Designing a minibinder against a Klebsiella pneumoniae glycosyltransferase

The target was a glycosyltransferase from Klebsiella pneumoniae, possibly a single domain of it.

Target sequence: MHTNNLSGFSTSVWAVAKKNKIKIVHTARDYYLMHPNCTLFKNNENMNVKSLNVKAWSFFKKKKSAKIDVFIGISEFITNLHKNNGFFRESLCTTIYNPVVVNAIKQGENTQLTNKRVGFIGRLSEEKGFLEYCELAKNNRNYTFFAAGNYISEKEKERLSKFSNDANVNVLGYVPVEKFFNMVDIVILPIKWNEPFGRVVVESVLAGKLVISRKVGSLPELSQILPNIRLVDSLIDEFDEV

Starting binder sequence: QYLVEAGVEQDDDDPDIWLLFFNIAPVLPSDEDGDDYQEDGGIYFALPVKFKSEEEAEKLAEQLYAAYEKLVN

The two are predicted to dock like this:
Amino acid sequence: MHTNNLSGFSTSVWAVAKKNKIKIVHTARDYYLMHPNCTLFKNNENMNVKSLNVKAWSFFKKKKSAKIDVFIGISEFITNLHKNNGFFRESLCTTIYNPVVVNAIKQGENTQLTNKRVGFIGRLSEEKGFLEYCELAKNNRNYTFFAAGNYISEKEKERLSKFSNDANVNVLGYVPVEKFFNMVDIVILPIKWNEPFGRVVVESVLAGKLVISRKVGSLPELSQILPNIRLVDSLIDEFDEV
Amino acid sequence: QYLVEAGVEQDDDDPDIWLLFFNIAPVLPSDEDGDDYQEDGGIYFALPVKFKSEEEAEKLAEQLYAAYEKLVN
Repeated sequence: MHTNNLSGFSTSVWAVAKKNKIKIVHTARDYYLMHPNCTLFKNNENMNVKSLNVKAWSFFKKKKSAKIDVFIGISEFITNLHKNNGFFRESLCTTIYNPVVVNAIKQGENTQLTNKRVGFIGRLSEEKGFLEYCELAKNNRNYTFFAAGNYISEKEKERLSKFSNDANVNVLGYVPVEKFFNMVDIVILPIKWNEPFGRVVVESVLAGKLVISRKVGSLPELSQILPNIRLVDSLIDEFDEV
Repeated sequence: QYLVEAGVEQDDDDPDIWLLFFNIAPVLPSDEDGDDYQEDGGIYFALPVKFKSEEEAEKLAEQLYAAYEKLVN
């Protein structure tokens, strides 16, 4: 049996499989086993996994995870975070990155550095760093800034769109990833939460883009494997241009 | 019907502190065997409580389990 999302079913499915002598493989793609907030991100910060709150929500799920025969993290970060906090004590633990399908998209003509087109793609949200992206755009009006994606809700759209309206950000809504990559030279993903994989980062690198992101989650390990990833602590202070 | 769980864990930093964990969650109506439940839809808590030994901490956890199991089931 292979499980990767237990929201709505619970860890009890593992007990049923063991009762029937079925081998269990679990892949963690988020932090569900640690907290109901599957992102471990609250109040504009990553939550401390050693806090009483996280321990309270994870204690019983952690004990039940000992029933797993093989545990797979989608990054070394998520694999080690679970292992180092007592999950999957009886499991063979390994990391298998998510597959990424990249359509070969020829970039437009080689643009000069003075015609720099900057893009953000994904959920237009605080945990993805959309506010920092807008602040960067406001301070760098010699660049063209695009943002492709949707807000979480109409309430979030009303709140966040004033920042993009005040900044030099062209909010595109949904755009197929192929078309987005044809519009931009640099992809900036100032992700705040501990991203478990970073599919968009991988796609952007494979599309031949320079990626600027943050030292969170899986991104440090991706930057060791893939070219053209620059990780920053402060986007505003470290966004330098020649 | 409800799933009731209780347990204890020694604090990482202070060996004289034991954390008490408790969960009570509703069993899902469609569960044939009663093994399914809403892990996040119940009442749960953890308290840093000083106990003289693991046995004392486990005794309190067992008392809470028995009381609430009887109360809700």

None of these binders was made or tested, so all structures and binding outcomes are predictions.

In the first round, the mutant E39D/D40R was classed by the prediction as affinity-reducing relative to the starting design, which remained the baseline. The changes shortened one acidic side chain in a binder loop and reversed the charge of its neighbour. Neither design could be placed reliably on the target, so no contact explained the loss.

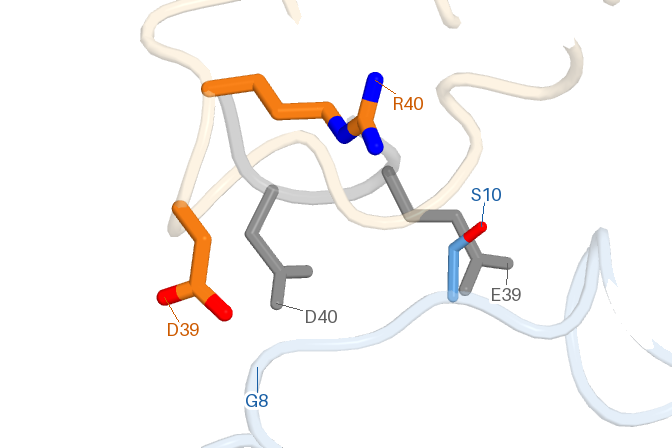
E39D/D40R near target Gly8 and Ser10, with the old binder laid onto the new pose, old side chains in gray, new ones in orange and target residues in blue. These views use one predicted model apiece and draw its polar contacts as dashes; a bond that most other predictions lack is treated as absent in the text.

According to the prediction in round two, F21L/Y37I/E39A made the binder worse at holding the target. Aliphatic side chains replaced aromatic rings in the binder's second strand and in the loop, and its Glu39 was cut back to alanine. The binding geometry was still uncertain, and the effects of the changes could not be separated.

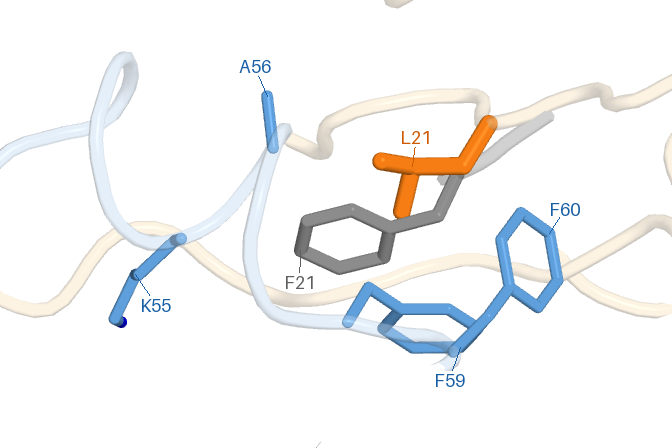
F21L with target Lys55, Ala56, Phe59 and Phe60.

For the E39D variant of round three, the modelled interface bound about as well as the baseline's, and the change was not kept. Aspartate preserved the charge while removing a methylene group, and the pose stayed unresolved. The comparison suggested that the first round's loss had come from adding D40R.

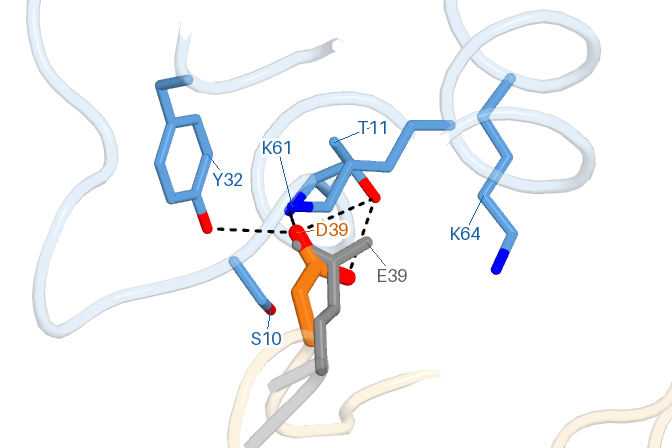
E39D with target Ser10, Thr11, Tyr32, Lys61 and Lys64.

In round four, the Y37H/E39S variant seemed from the prediction to bind less strongly than the baseline. Both loop side chains became smaller while staying polar, and a negative charge was removed. With no dependable pose before or after, the cause remained open.

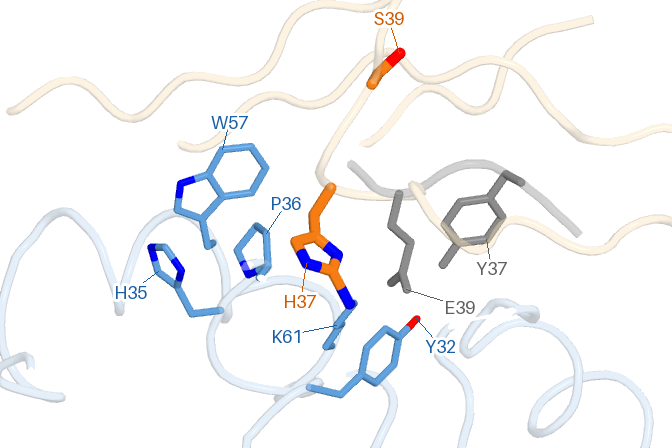
Y37H/E39S near target Tyr32, His35, Pro36, Trp57 and Lys61, with the old binder laid onto the new pose.

Round five gave the mutant L3R/E9K/E39L, and predicted binding was diminished. The binder's first strand received two basic residues, and its loop exchanged an acid for a hydrophobic side chain. Making this very acidic binder less negative in this way did not settle it on the target.

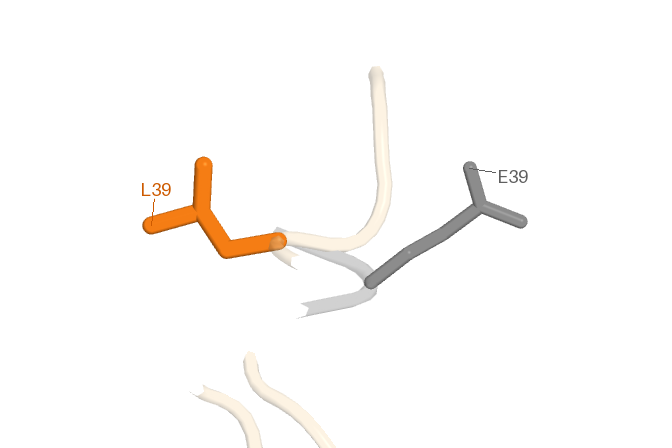
E39L, with the old binder laid onto the new pose and no target residue near enough to draw.

In round six, D36E/E39L/A46D was predicted to be affinity-reducing. It lengthened one loop acid, replaced another with leucine and put a charge on the binder's third strand. Aspartate is generally a poor strand former, which may have contributed, but there were no trustworthy contacts to examine.

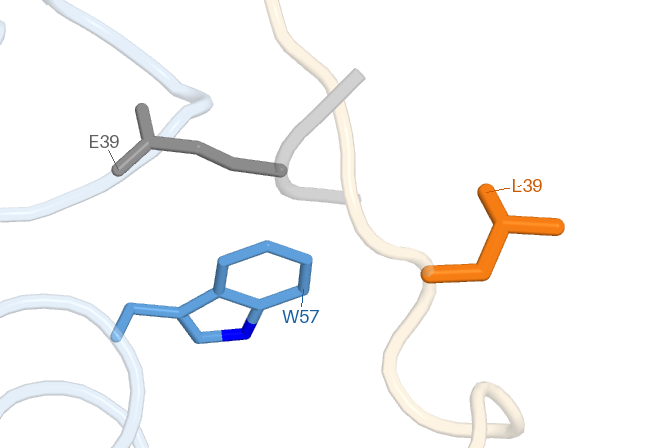
E39L near target Trp57, with the old binder laid onto the new pose.

In round seven, D36L/E39D was predicted to make the binder better at holding the target, and it became the baseline. A well-defined pose now appeared. Binder Leu36 rested against Ser12, Val13 and Val16 on a target helix. Binder Asp39 lay against target Ser10, Thr11 and Lys61, hydrogen bonding to the side chain and backbone of that threonine.

Since E39D alone had been neutral, the gain pointed to D36L, at least in the company of Asp39. A leucine can shield the target's valines from water, whereas an aspartate in the same place would probably pay a penalty for burying its charge.

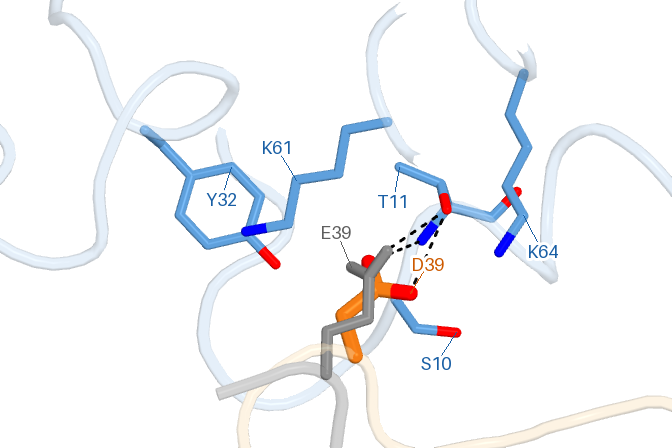
E39D with target Ser10, Thr11, Tyr32, Lys61 and Lys64.

For the F21D/D35E variant of round eight, the computed interface bound far worse, and the defined pose was lost. In the baseline, Phe21 on the binder's second strand had nestled among target Lys55, Ala56, Phe59 and Phe60, while binder Asp35 had formed a salt bridge with target Lys19. Placing a carboxylate against that largely nonpolar patch was the likelier cause, although neither change was tried alone.

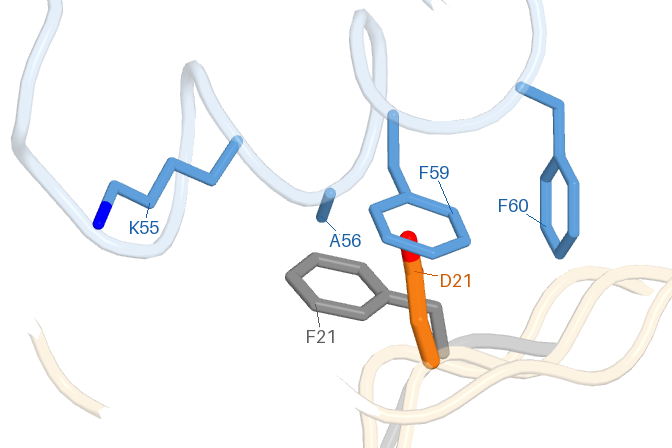
F21D with target Lys55, Ala56, Phe59 and Phe60, the variant laid onto the earlier design's pose.

In round nine, the Q38D/D40R variant appeared in the prediction to bind more strongly than the baseline, and both changes were carried forward. Binder residue 38 only grazed target Ser10 before and after. Binder Asp40 had formed a salt bridge with target Lys61, whereas Arg40 lay against target Tyr32 and hydrogen bonded to the backbone of target Pro36.

The neighbours adjusted too. Binder Asp39 traded its hydrogen bonding with target Thr11 for a bond to Tyr32, while binder Tyr37 stopped packing against target Lys64, settled against Ser10 and bonded to Thr11. Arginine's reach may have helped only once Leu36 anchored the loop, which would fit the first round, but Q38D could also have contributed.

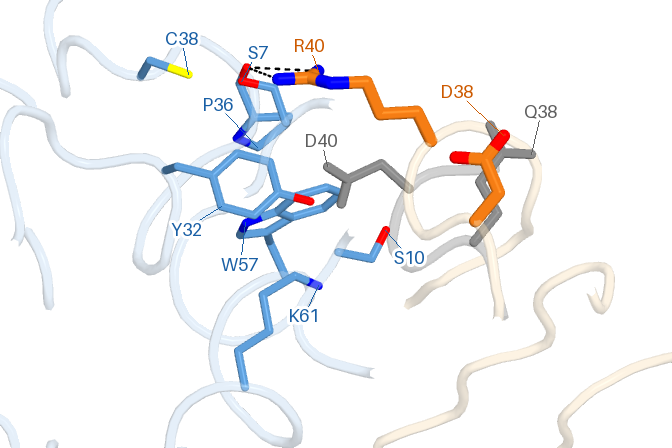
Q38D/D40R with target Ser7, Ser10, Tyr32, Pro36, Cys38, Trp57 and Lys61.

Round ten gave the mutant V8L/E9R, and predicted binding was greatly diminished. On the binder's first strand, Val8 had brushed target Phe59 and Glu9 had leaned against it, but the variant had no reliable placement. Arginine may have been repelled by nearby target lysines, or the larger side chains may not have fitted.

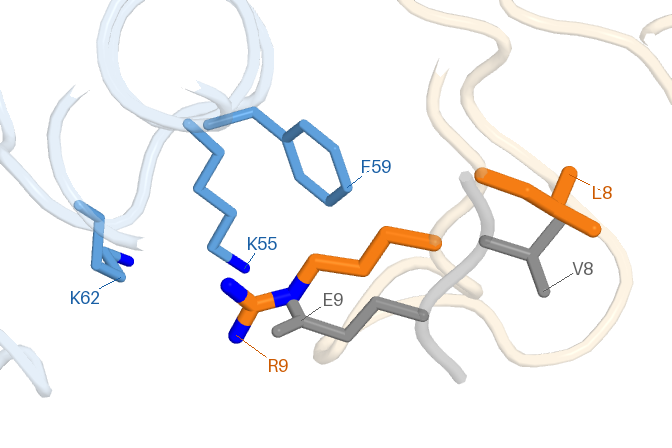
V8L/E9R with target Lys55, Phe59 and Lys62.

In round eleven, the prediction classed A46V as affinity-reducing. Ala46 on the binder's third strand had touched target Leu52 and Ala56, and valine touched the same residues. The added bulk found no new partner, and the contacts did not otherwise explain the loss.

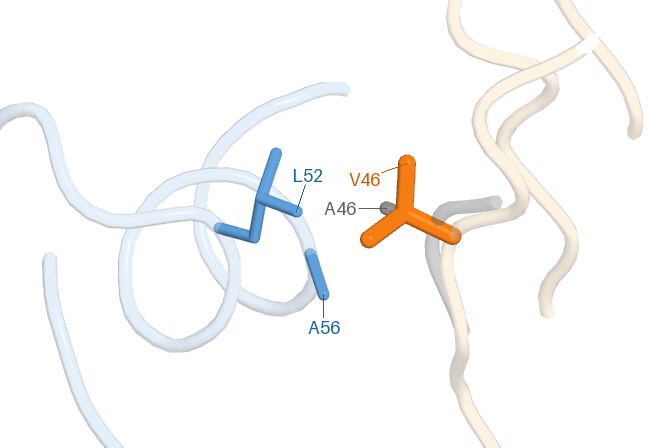
A46V with target Leu52 and Ala56.

According to the prediction in round twelve, E9W/F22I made the binder far worse at holding the target. Binder Glu9 had rested on target Phe59, and binder Phe22, on the second strand, had made only glancing contact with target Phe60. The variant's pose was indeterminate. As in round ten, a large loss accompanied a bulky replacement for Glu9, suggesting that the acid suited this lysine-rich edge of the target, though a second change clouded both comparisons.

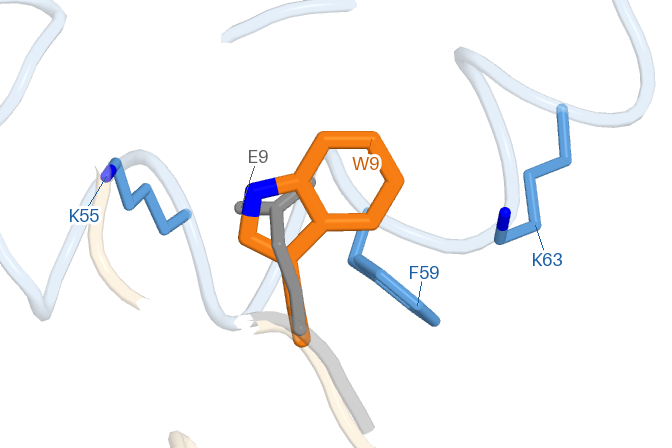
E9W with target Lys55, Phe59 and Lys63, the variant laid onto the earlier design's pose.

For the E5D variant of round thirteen, the modelled interface bound far worse and no longer had a clear geometry. Glu5 on the binder's first strand had lain along target Phe60 and formed a salt bridge with target Lys64. Because the charge was unchanged, length probably mattered: aspartate may have been too short to cover the ring and reach the lysine. Its weaker preference for strands could have added to the cost.

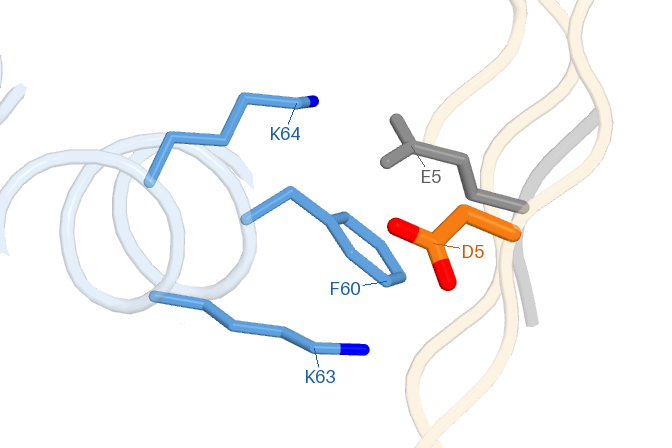
E5D with target Phe60, Lys63 and Lys64.

In round fourteen, the S30D/A46V/F51L variant seemed from the computation to bind more strongly than the baseline, and replaced it. Binder loop residues 30 and 51 had no persistent target contact in either form, and binder Val46 kept its contact with target Ala56 but left Leu52. Binder Leu28 now met target Phe9, binder Asp38 met target Gly8, and the backbone of binder Asp39 hydrogen bonded to that of target Phe9. Binder Glu9 no longer rested on target Phe59, and binder Tyr37 lost its bond to target Thr11.

A46V alone had been unfavourable, so the gain presumably needed one or both loop changes, perhaps through a shift in how the binder sat.

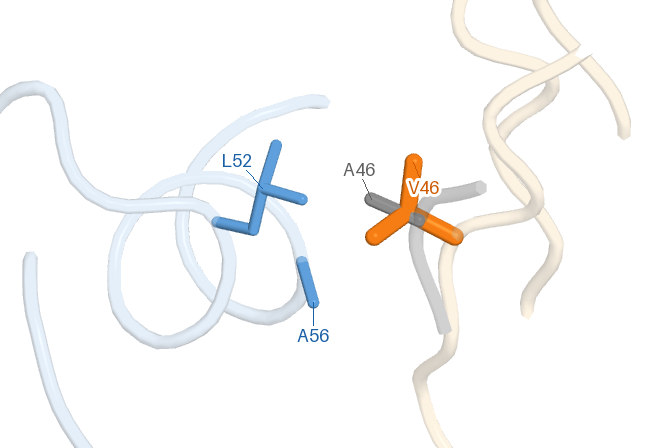
A46V with target Leu52 and Ala56.

Round fifteen gave the mutant Y37H/Y44V, and expected binding was diminished. Binder Tyr37 had lain against target Ser10 and Ser12, bonding to both through its backbone and to target Lys64 through its side chain. Histidine retained only a backbone bond to Ser10 and packing against Ser12. On the binder's third strand, Tyr44 had covered target Trp57 and Phe60 and bonded to Lys61, whereas valine reached only target Ala56 and Trp57.

Binder Asp38 also lost target Gly8, and binder Asp39 lost target Phe9 and Trp57. Both tyrosines appeared useful for combining a broad ring with a hydroxyl that could reach a lysine, although their shares of the loss were unknown.

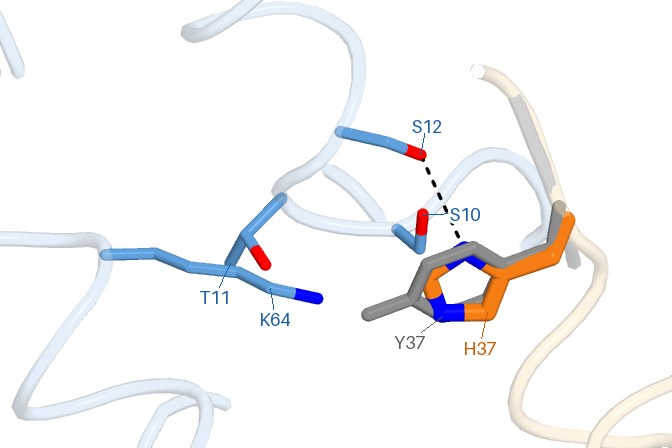
Y37H with target Ser10, Thr11, Ser12 and Lys64.

In round sixteen, D31A was predicted to be affinity-enhancing and was kept. Neither side chain at this binder loop position made lasting contact with the target, and the only new interaction was binder Asp39 packing against target Tyr32. Removing a charge from a crowded run of acids may have eased the loop into its bound shape, but the contacts gave no direct explanation.

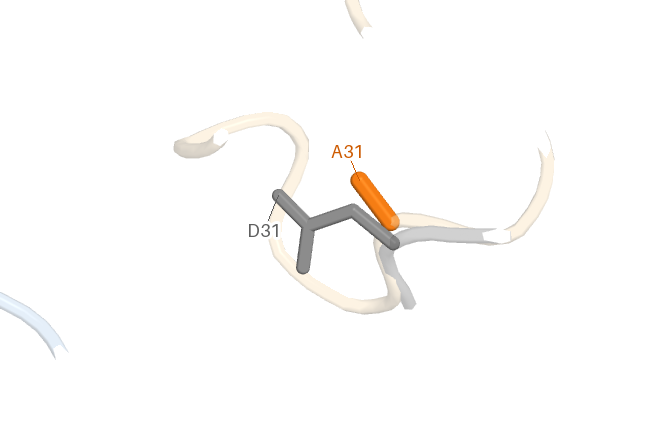
D31A, with no target residue near enough to draw.

The best design overall was S30D/D31A/D36L/Q38D/E39D/D40R/A46V/F51L. It was predicted to bind far better than the starting design, through a confidently modelled interface.

Final binder sequence: QYLVEAGVEQDDDDPDIWLLFFNIAPVLPDAEDGDLYDDRGGIYFVLPVKLKSEEEAEKLAEQLYAAYEKLVN

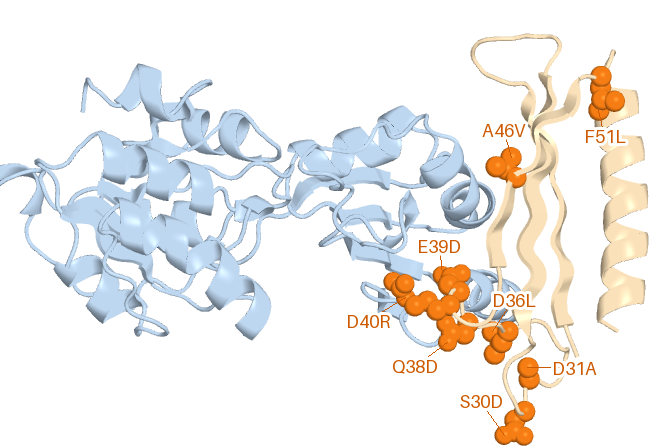
The final complex, with the target in pale blue, the binder in pale orange and side chains that differ from the start as orange spheres.

Taken together, the predictions favoured a binder whose strands covered the nonpolar face of the target helix bearing Ala56, Trp57, Phe59 and Phe60. The binder's aromatic Phe21 and Tyr44 filled that role, supported by Leu19, Asn23 and a small nonpolar residue at position 46. Acids met the surrounding lysines: a full-length glutamate at binder position 5 paired with target Lys64, binder Glu9 and Asp12 with target Lys55, and binder Asp33 with target Lys19 on another helix.

In the binder's loop, the predictions favoured a hydrophobic residue at 36 against target Val13 and Val16, and a tyrosine at 37 spanning target Ser10, Ser12 and Lys64. These were accompanied by an aspartate at 39 between target Tyr32 and Lys61 and, once the loop was anchored, an arginine at 40 reaching target Pro36. They disfavoured an acid at binder position 36, a shortened Glu5 and A46V on its own. On the less certain evidence of combined changes, they also argued against a charge at binder position 21, a bulky or basic residue at 9, and smaller replacements for the tyrosines at 37 and 44.